Client: The target is Elongator complex protein 5 from Trichosporon asahii var. asahii.

Target sequence: MLLPAGFALPTSGEPVLISDTTAASSNFALYHLIQLAQERAVPTTLVDLRQEGAASHTAVLRKLGIKPPSFLSPSPLPSASTPLFTSSGPSLHATFAALPKSGLVILDGLSELESIGFSALDISRFVRAVRDSGVLLAFTLRADLTGEEDKDVEQPELLRRLLRVSGQWWRIQGLQSGRSADVTGEISRHKLNGQGEDVGRQNPLQYRLEIAGVKTFAKGTGRGYL

Starting binder: SHFKQIKKLFRELWSGGNNPDEIIEIFIEIAILFVELFKEAKKSGNPQLMKILKFNLKYFLKLVKAFGENYGSMDPSSFSDFDKKKFKKD

This is the structural model for those sequences.
Amino acid sequence: MLLPAGFALPTSGEPVLISDTTAASSNFALYHLIQLAQERAVPTTLVDLRQEGAASHTAVLRKLGIKPPSFLSPSPLPSASTPLFTSSGPSLHATFAALPKSGLVILDGLSELESIGFSALDISRFVRAVRDSGVLLAFTLRADLTGEEDKDVEQPELLRRLLRVSGQWWRIQGLQSGRSADVTGEISRHKLNGQGEDVGRQNPLQYRLEIAGVKTFAKGTGRGYL
Amino acid sequence: SHFKQIKKLFRELWSGGNNPDEIIEIFIEIAILFVELFKEAKKSGNPQLMKILKFNLKYFLKLVKAFGENYGSMDPSSFSDFDKKKFKKD
């Protein structure tokens, strides 16, 4: 297992929200979920909204000894039969219709949908519809801001809305102290109460990404705390 | 920030209130912002930021291609003559 046993598969109706930052990628957490699902014979689909590419994920999964999941790479563009400049714009209806109705579904890249013009409200409605379809659901978004001004950093609207539809939050971020040769970042688990409130935080783990896996440490016990 | 401006321009693109000349102007504005963002990302050396920018650029290029295909699907010979005159005015 790439992560400790407390990082479990989502349960029905209680998605796992995985947030990352530009400093710390969530890909290892996706691979952990894929491995867990395979161990339990749960069919898994990775929905590549980031357009990272099935080949890129497969190359890493093979080095980790994990079989690739099913991949789905939807295009949110209107069909060629709909004039683009007069169209109602992109829609998530076709993406939703293409999703499997059972097993584990991983929606990788909800922030990417926002970056191409979907509102946080539309994205949250889409995620709620997928949650309510009966699949085991995990999804990713970026929690950091894009080099904002001197103003206070507010919690992004997309994150706020998605916390309200989730049962757990896995927060991946870079080190507060900056760089360390032995530590890649931190990951924490937060249990949510259905209103987006954290009601059960576990102690954060520090982790180091390696070619063949992930090493985790209790905060302050790893060598990377130089 | 340039990301906020790009997001705003994508939302304007989808408003449905733009004619073809306005869509082209929005494409040009987005392209200019991408050039600036790639300069900033190159200076920062942040590989995750580069991945985000490559995603947005790839999506943007798909929109440009789809726009050109929709233009062609609307009888391009007749439409092309009208647009040539309009582009010369703009």
């Amino acid at each position: 297992m790439l992560l400790p046993a407390g990082f479990a598969l989502p349960t029905s109706g209680e998605p796992v929200l995985i947030s990352d930052t530009t400093a710390a990628s969530s890909n290892f957490a996706l691979y952990h979920l894929i491995q867990l699902a395979q161990e339990r014979a749960v069919p898994t689909t990775l929905v590549d909204l980031r357009q990272e590419g099935a080949a890129s994920h497969t190359a890493v999964l093979r080095k980790l000894g994990i079989k690739p999941p099913s991949f789905l790479s939807p295009s949110p563009l209107p069909s060629a039969s709909t004039p683009l400049f007069t169209s109602s714009g992109p829609s998530l209806h076709a993406t939703f219709a293409a999703l499997p109705k059972s097993g584990l579904v991983i929606l990788d890249g909800l922030s990417e949908l926002e970056s191409i013009g979907f509102s946080a409200l539309d994205i949250s409605r889409f995620v709620r519809a997928v949650r309510d379809s009966g699949v085991l659901l995990a999804f990713t978004l970026r929690a950091d801001l894009t080099g904002e001004e001197d103003k206070d950093v507010e919690q992004p609207e997309l994150l706020r809305r998605l916390l309200r539809v989730s049962g757990q939050w896995w927060r991946i971020q870079g080190l507060q102290s900056g760089r360390s040769a032995d530590v890649t970042g931190e990951i924490s688990r937060h249990k949510l109460n259905g209103q987006g409130e954290d009601v059960g935080r576990q102690n954060p783990l520090q982790y180091r990404l390696e070619i063949a896996g992930v090493k985790t440490f209790a905060k302050g016990t790893g060598r990377g705390y130089l | 920030s340039h990301f906020k401006q790009i997001k705003k321009l994508f939302r304007e693109l989808w408003s449905g209130g733009n004619n073809p000349d306005e869509i082209i102007e929005i494409f040009i504005e987005i392209a200019i912002l991408f050039v600036e963002l790639f300069k900033e990302a190159k200076k920062s050396g942040n590989p995750q930021l580069m991945k985000i920018l490559k995603f947005n650029l790839k999506y943007f290029l798909k929109l440009v291609k789809a726009f050109g295909e929709n233009y062609g699907s609307m009888d391009p010979s007749s439409f092309s003559d009208f647009d040539k005159k309009k582009f010369k005015k703009d």

Consultant: All structures and binding outcomes here are computational estimates, and none has been measured.

Client: What does K4→I do to the binder?

Consultant: It is predicted to weaken binding. K4, in the first helix, has no lasting contact with the target, yet the isoleucine variant cannot be placed reliably. The contacts don't explain the loss, and the starting design remains the current lead.

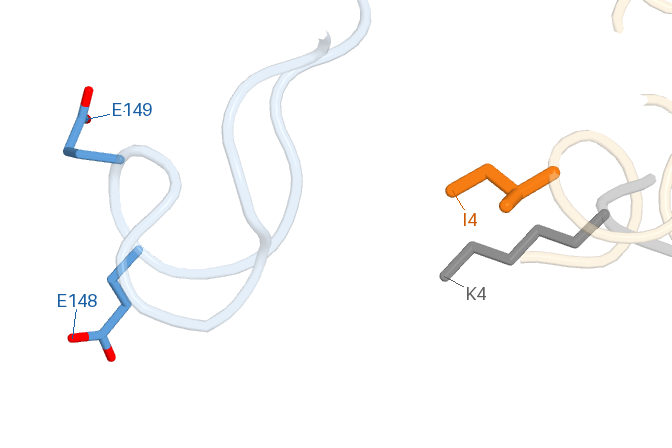
K4→I near target E148 and E149, with the old side chain gray, the new one orange and target residues blue. Here and below, any dashes link polar atoms that lie close in one sampled model; the text follows the consensus of the predictions, so the two can differ.

Client: And F10→W, in the same helix?

Consultant: Predicted affinity is lower. Binder F10 rests against target I116, a natural pairing of nonpolar side chains. Tryptophan leaves the binding arrangement uncertain, perhaps because its larger ring doesn't fit.

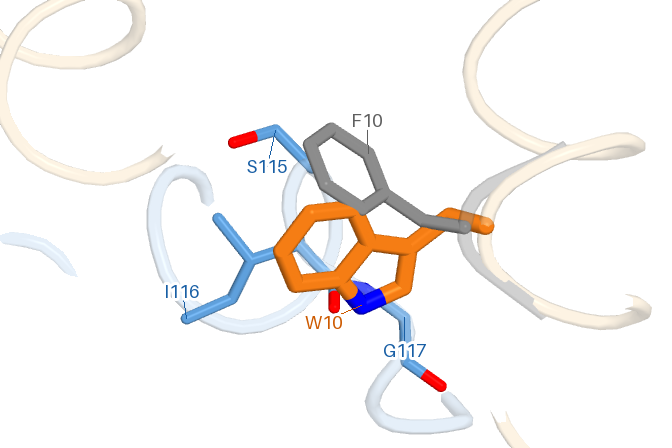
F10→W, overlaid on the earlier pose, near target S115, I116 and G117.

Client: What about I52→W, in the third helix?

Consultant: Predicted affinity is about unchanged. Isoleucine lies against target R142, whereas tryptophan meets E112, S115 and L145. Binder F3 and K7 also reach target L145, and binder N46 hydrogen-bonds to T22, but binder Q48 loses S25 and F55 loses I116. Gains and losses seem to cancel, so I52 stays.

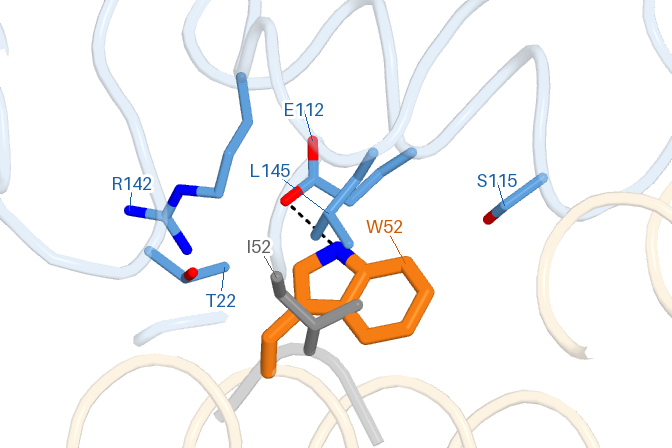
I52→W among target T22, E112, S115, R142 and L145.

Client: How does I23→T + L63→S fare?

Consultant: The pair is inferior by the score. Binder I23, in the second helix, touches target F85, and L63, in the third, touches L77. With smaller, polar replacements, no dependable pose emerges. Lost hydrophobic contact is plausible, though this step can't separate the swaps.

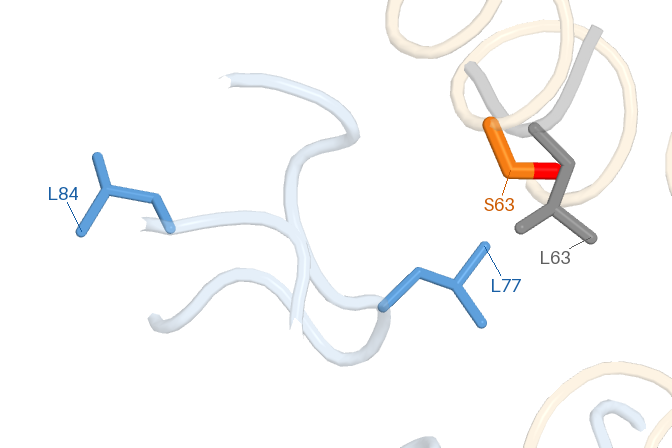
L63→S beside target L77 and L84.

Client: And K7→R + I23→T?

Consultant: That variant is predicted to bind more weakly. Binder K7, in the first helix, lies against target S115 and I23 against F85, but their replacements' contacts can't be trusted. Sharing I23→T with the previous step makes that swap a suspect, without proving it responsible.

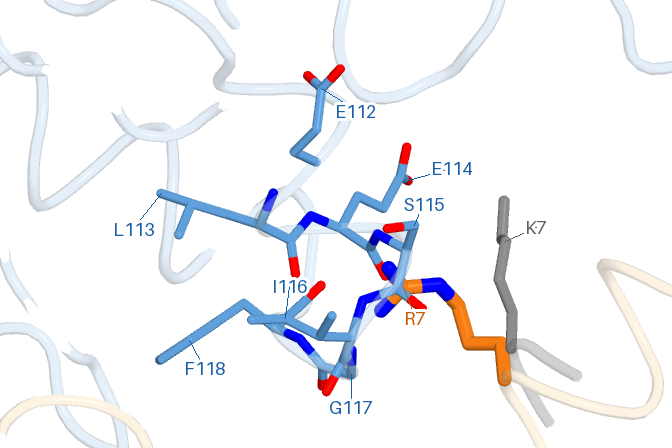
K7→R, overlaid on the earlier pose, near target E114, S115 and I116.

Client: What happens with L63→E?

Consultant: The swap is predicted to destabilize the complex, and the pose becomes unclear. It puts a charge where leucine met target L77. Burying a carboxylate against a hydrocarbon side chain is costly, so this position probably prefers nonpolar residues, which also fits the serine variant.

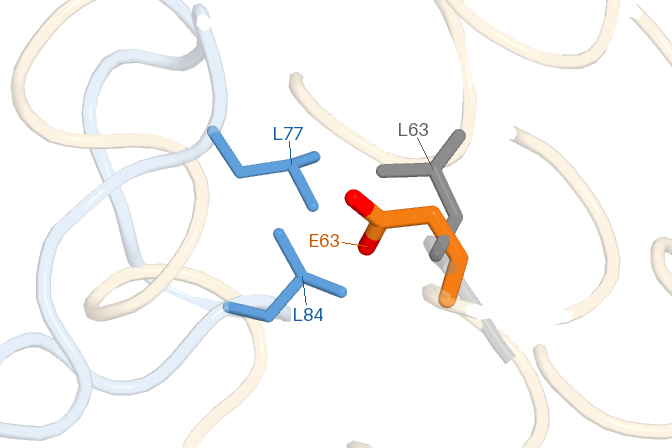
L63→E, overlaid on the earlier pose, beside target L77 and L84.

Client: How about Y59→H?

Consultant: Predicted affinity falls. From the third helix, binder Y59 touches target P76, L77 and I116, all nonpolar. Histidine yields no convincing placement, and its smaller, more polar ring may cover that patch poorly.

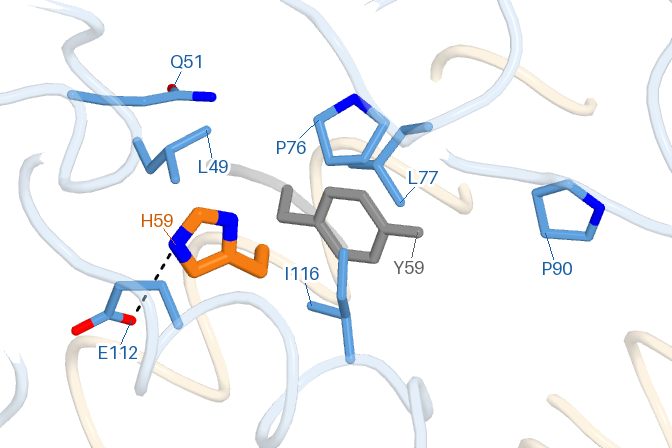
Y59→H near target P76, L77 and I116.

Client: What comes of Q48→E + N70→K?

Consultant: Together they are predicted to weaken binding. Both sit in the third helix, where Q48 meets target T22 and S25, and N70 only grazes P83 and L84. The variant's position is uncertain, and neither new charge can be singled out.

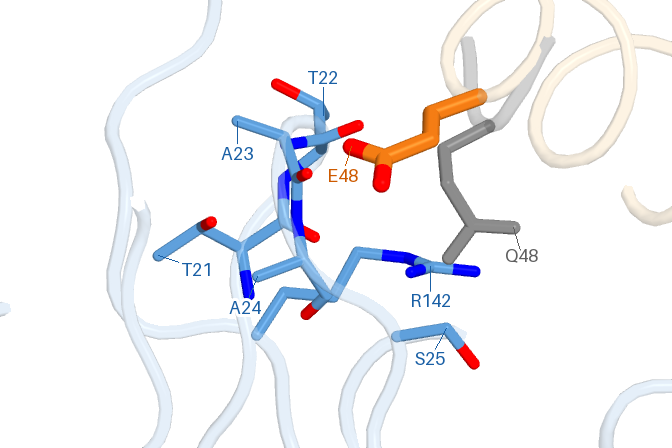
Q48→E, overlaid on the earlier pose, near target T22, S25 and R142.

Client: And F10→L?

Consultant: It is inferior by the score, with no reliable pose to replace phenylalanine's contact with target I116. Since both a larger and a smaller hydrophobic residue do worse, shape probably matters here, either at the interface or within the binder's fold.

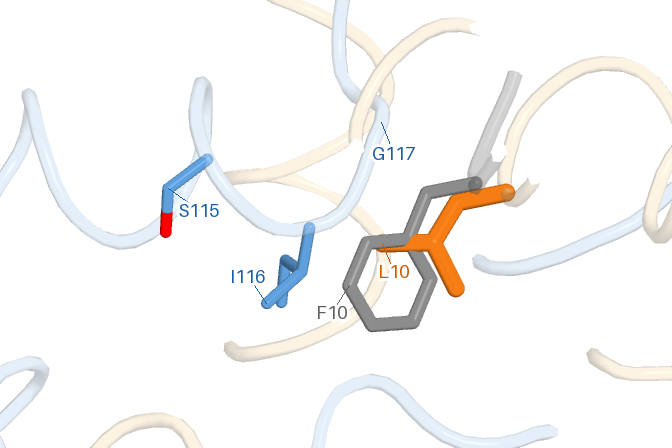
F10→L, overlaid on the earlier pose, near target S115, I116 and G117.

Client: What does S1→P + K58→H give?

Consultant: The result is predicted to bind more weakly. Binder S1, at the chain's tip, brushes target E149, and K58, in the third helix, brushes Q51. Such faint contacts don't explain why the pose becomes doubtful. The starting design is still the current lead.

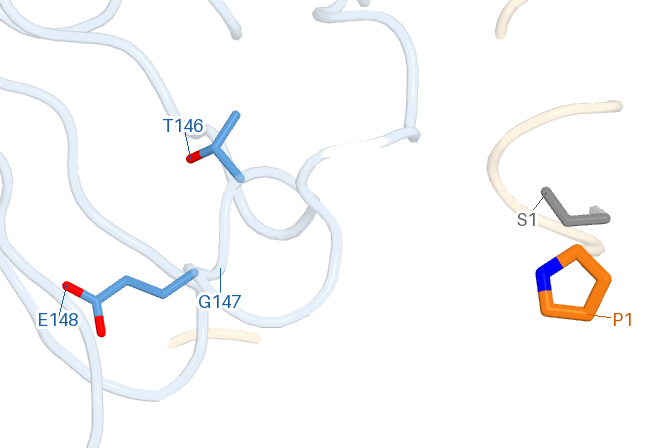
S1→P near target T146, G147 and E148.

Client: What about K62→A?

Consultant: This swap is predicted to strengthen binding. Lysine, in the third helix, only skims target Q51 and L77, whereas alanine settles against L77. A compact methyl group likely suits that leucine better than a long, charged chain. The variant becomes the current lead.

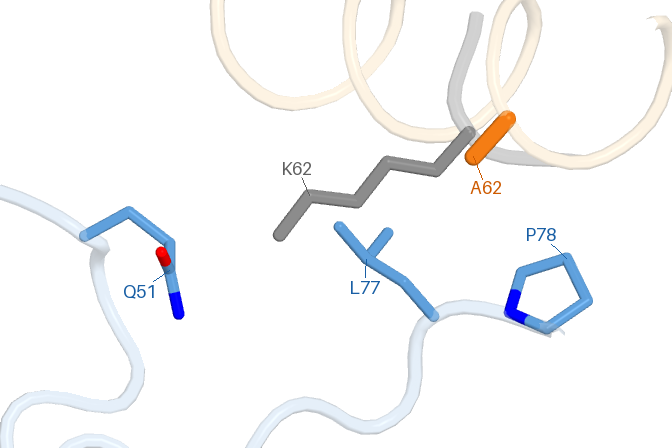
K62→A near target Q51, L77 and P78.

Client: And N56→I on that background?

Consultant: Predicted affinity is higher. Asparagine, also in the third helix, hydrogen-bonds to target S115. Isoleucine gives up that bond but stays snug against the serine, and binder Q48 gains a hydrogen bond to target R142. A hydrogen bond must repay the cost of shedding water, so close nonpolar contact may be worth more here. I56 joins A62 in the current lead.

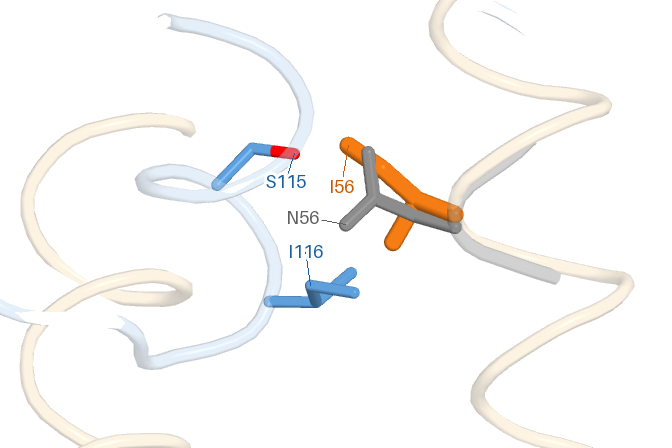
N56→I beside target S115 and I116.

Client: How does W14→T fare?

Consultant: It is predicted to destabilize the complex severely. In the current lead, this first-helix tryptophan spreads across target P78, F85, G89 and P90. Threonine gives no trustworthy pose. Losing that coverage may contribute, as may threonine's branched shape, which helices tend to disfavor.

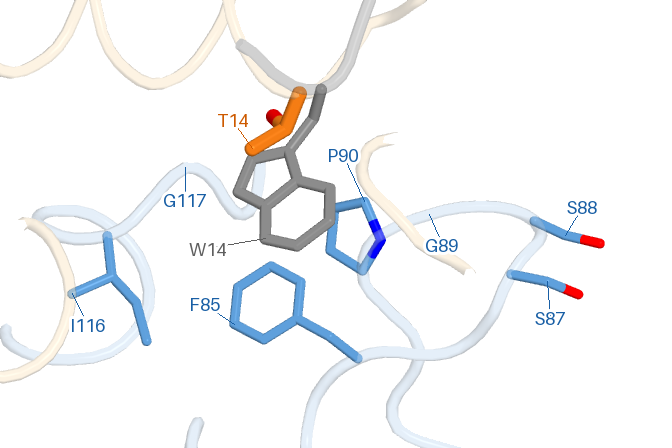
W14→T near target F85, G89 and P90.

Client: And W14→N?

Consultant: It is about level with the current lead by the score. Asparagine keeps only target P90 among tryptophan's partners, so lost bulk alone can't explain the threonine result. The contacts don't show why asparagine is tolerated. W14 stays.

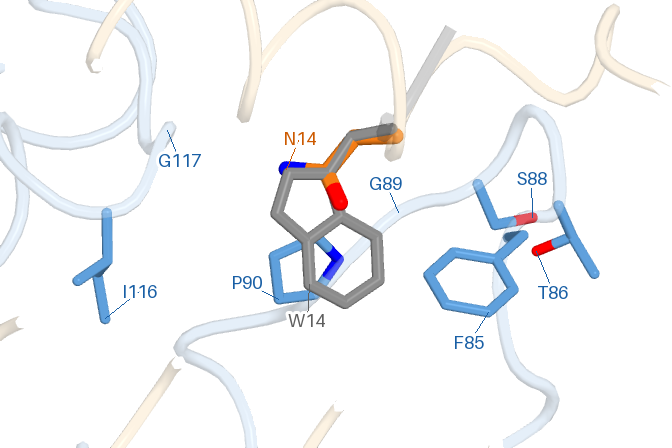
W14→N near target F85, G89 and P90.

Client: What happens with Q48→E + Y59→F?

Consultant: The variant is predicted to bind far more tightly. Binder Q48 touched target T22 and hydrogen-bonded to R142. Glutamate touches T22 and S25 and forms a salt bridge with R142, pairing opposite charges. F59 keeps tyrosine's contacts with P76, L77 and I116 without carrying a hydroxyl into that nonpolar patch. Binder W14 and L63 lose contact with target P78.

Both swaps make chemical sense, but neither is isolated, and Q48→E did worse alongside N70→K on the starting design. Both enter the current lead.

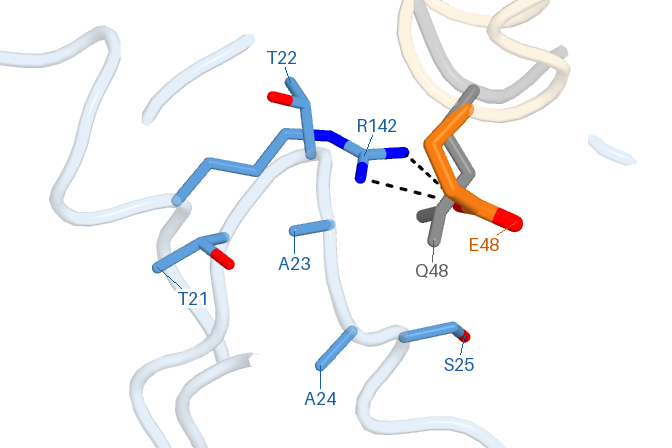
Q48→E near target T22, S25 and R142.

Client: What does K7→R do by itself?

Consultant: It is predicted to stabilize the complex and is carried forward. In the current lead, lysine forms a salt bridge with target E114 and touches S115. Arginine lies against E114 with no salt bridge evident, so the contacts don't readily explain the gain. Its earlier loss may reflect the accompanying I23→T or the different background.

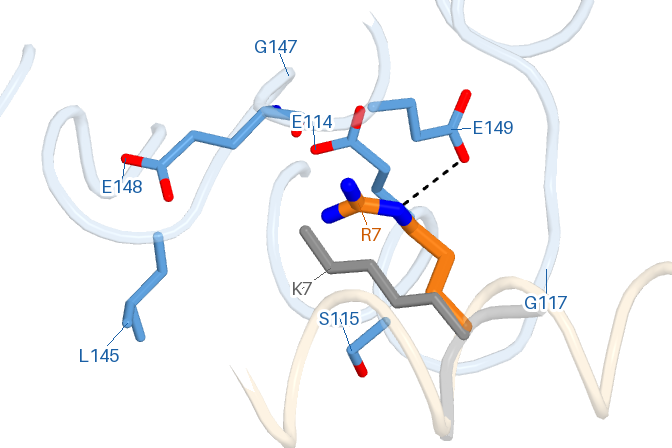
K7→R near target E114, S115 and E148.

Client: And W14→F?

Consultant: Predicted affinity drops. Tryptophan now touches target G89, P90 and G117 and hydrogen-bonds to the I116 backbone. Phenylalanine keeps G89 and P90 and adds F85, but loses G117 and cannot donate that bond. Elsewhere, binder R7 gains a salt bridge with target E114, while K4 loses E148. The missing hydrogen bond may matter, though asparagine was tolerated without one on an earlier background. W14 remains.

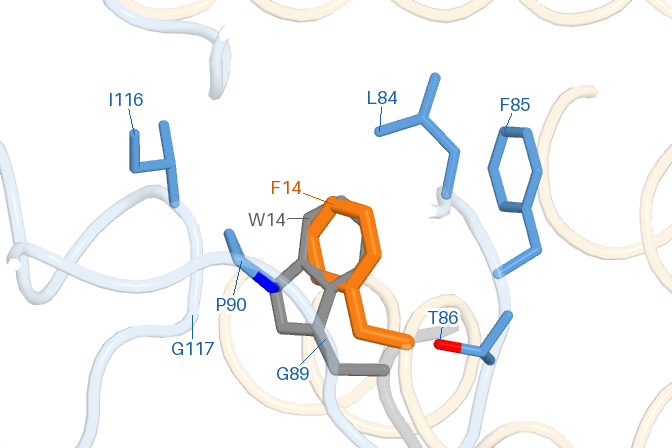
W14→F near target F85, G89, P90, I116 and G117.

Client: Which design is best overall?

Consultant: The one carrying K7→R + Q48→E + N56→I + Y59→F + K62→A. Its predicted affinity is much higher than the starting design's, and its interface is modelled with confidence.

Final binder: SHFKQIRKLFRELWSGGNNPDEIIEIFIEIAILFVELFKEAKKSGNPELMKILKFILKFFLALVKAFGENYGSMDPSSFSDFDKKKFKKD

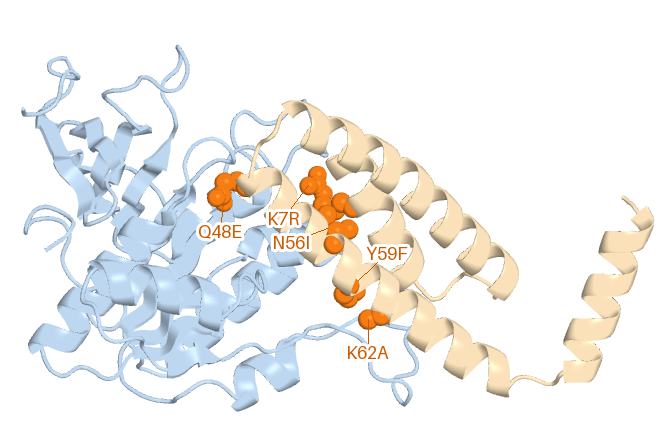
The whole final complex, with the target pale blue, the binder pale orange and side chains that differ from the start as orange spheres.

Client: What does this target want from a binder?

Consultant: The predictions favor nonpolar coverage of target P76, L77, P78, F85 and I116. The binder's third helix supplies much of it through aromatic F55 and F59, small A62, and L63 and F67, helped by F10 and I23 from the other helices. Against target S115, isoleucine is preferred to asparagine at binder position 56.

Around that patch, the favored design matches charges: binder E48 with target R142, K51 with E52, and R7 beside E114. The support for E48 is shared with F59, and positions such as 51, 55 and 67 rest on contacts alone. At binder position 14, tryptophan covers target G89 and P90 and bonds to the I116 backbone, although asparagine does about as well on the background where it appears.

The predictions argue against tryptophan or leucine at binder position 10, threonine or phenylalanine at 14, histidine at 59, glutamate at 63 and isoleucine at 4. Small polar residues at 23 and 63 are also suspect, though they appear only in paired swaps.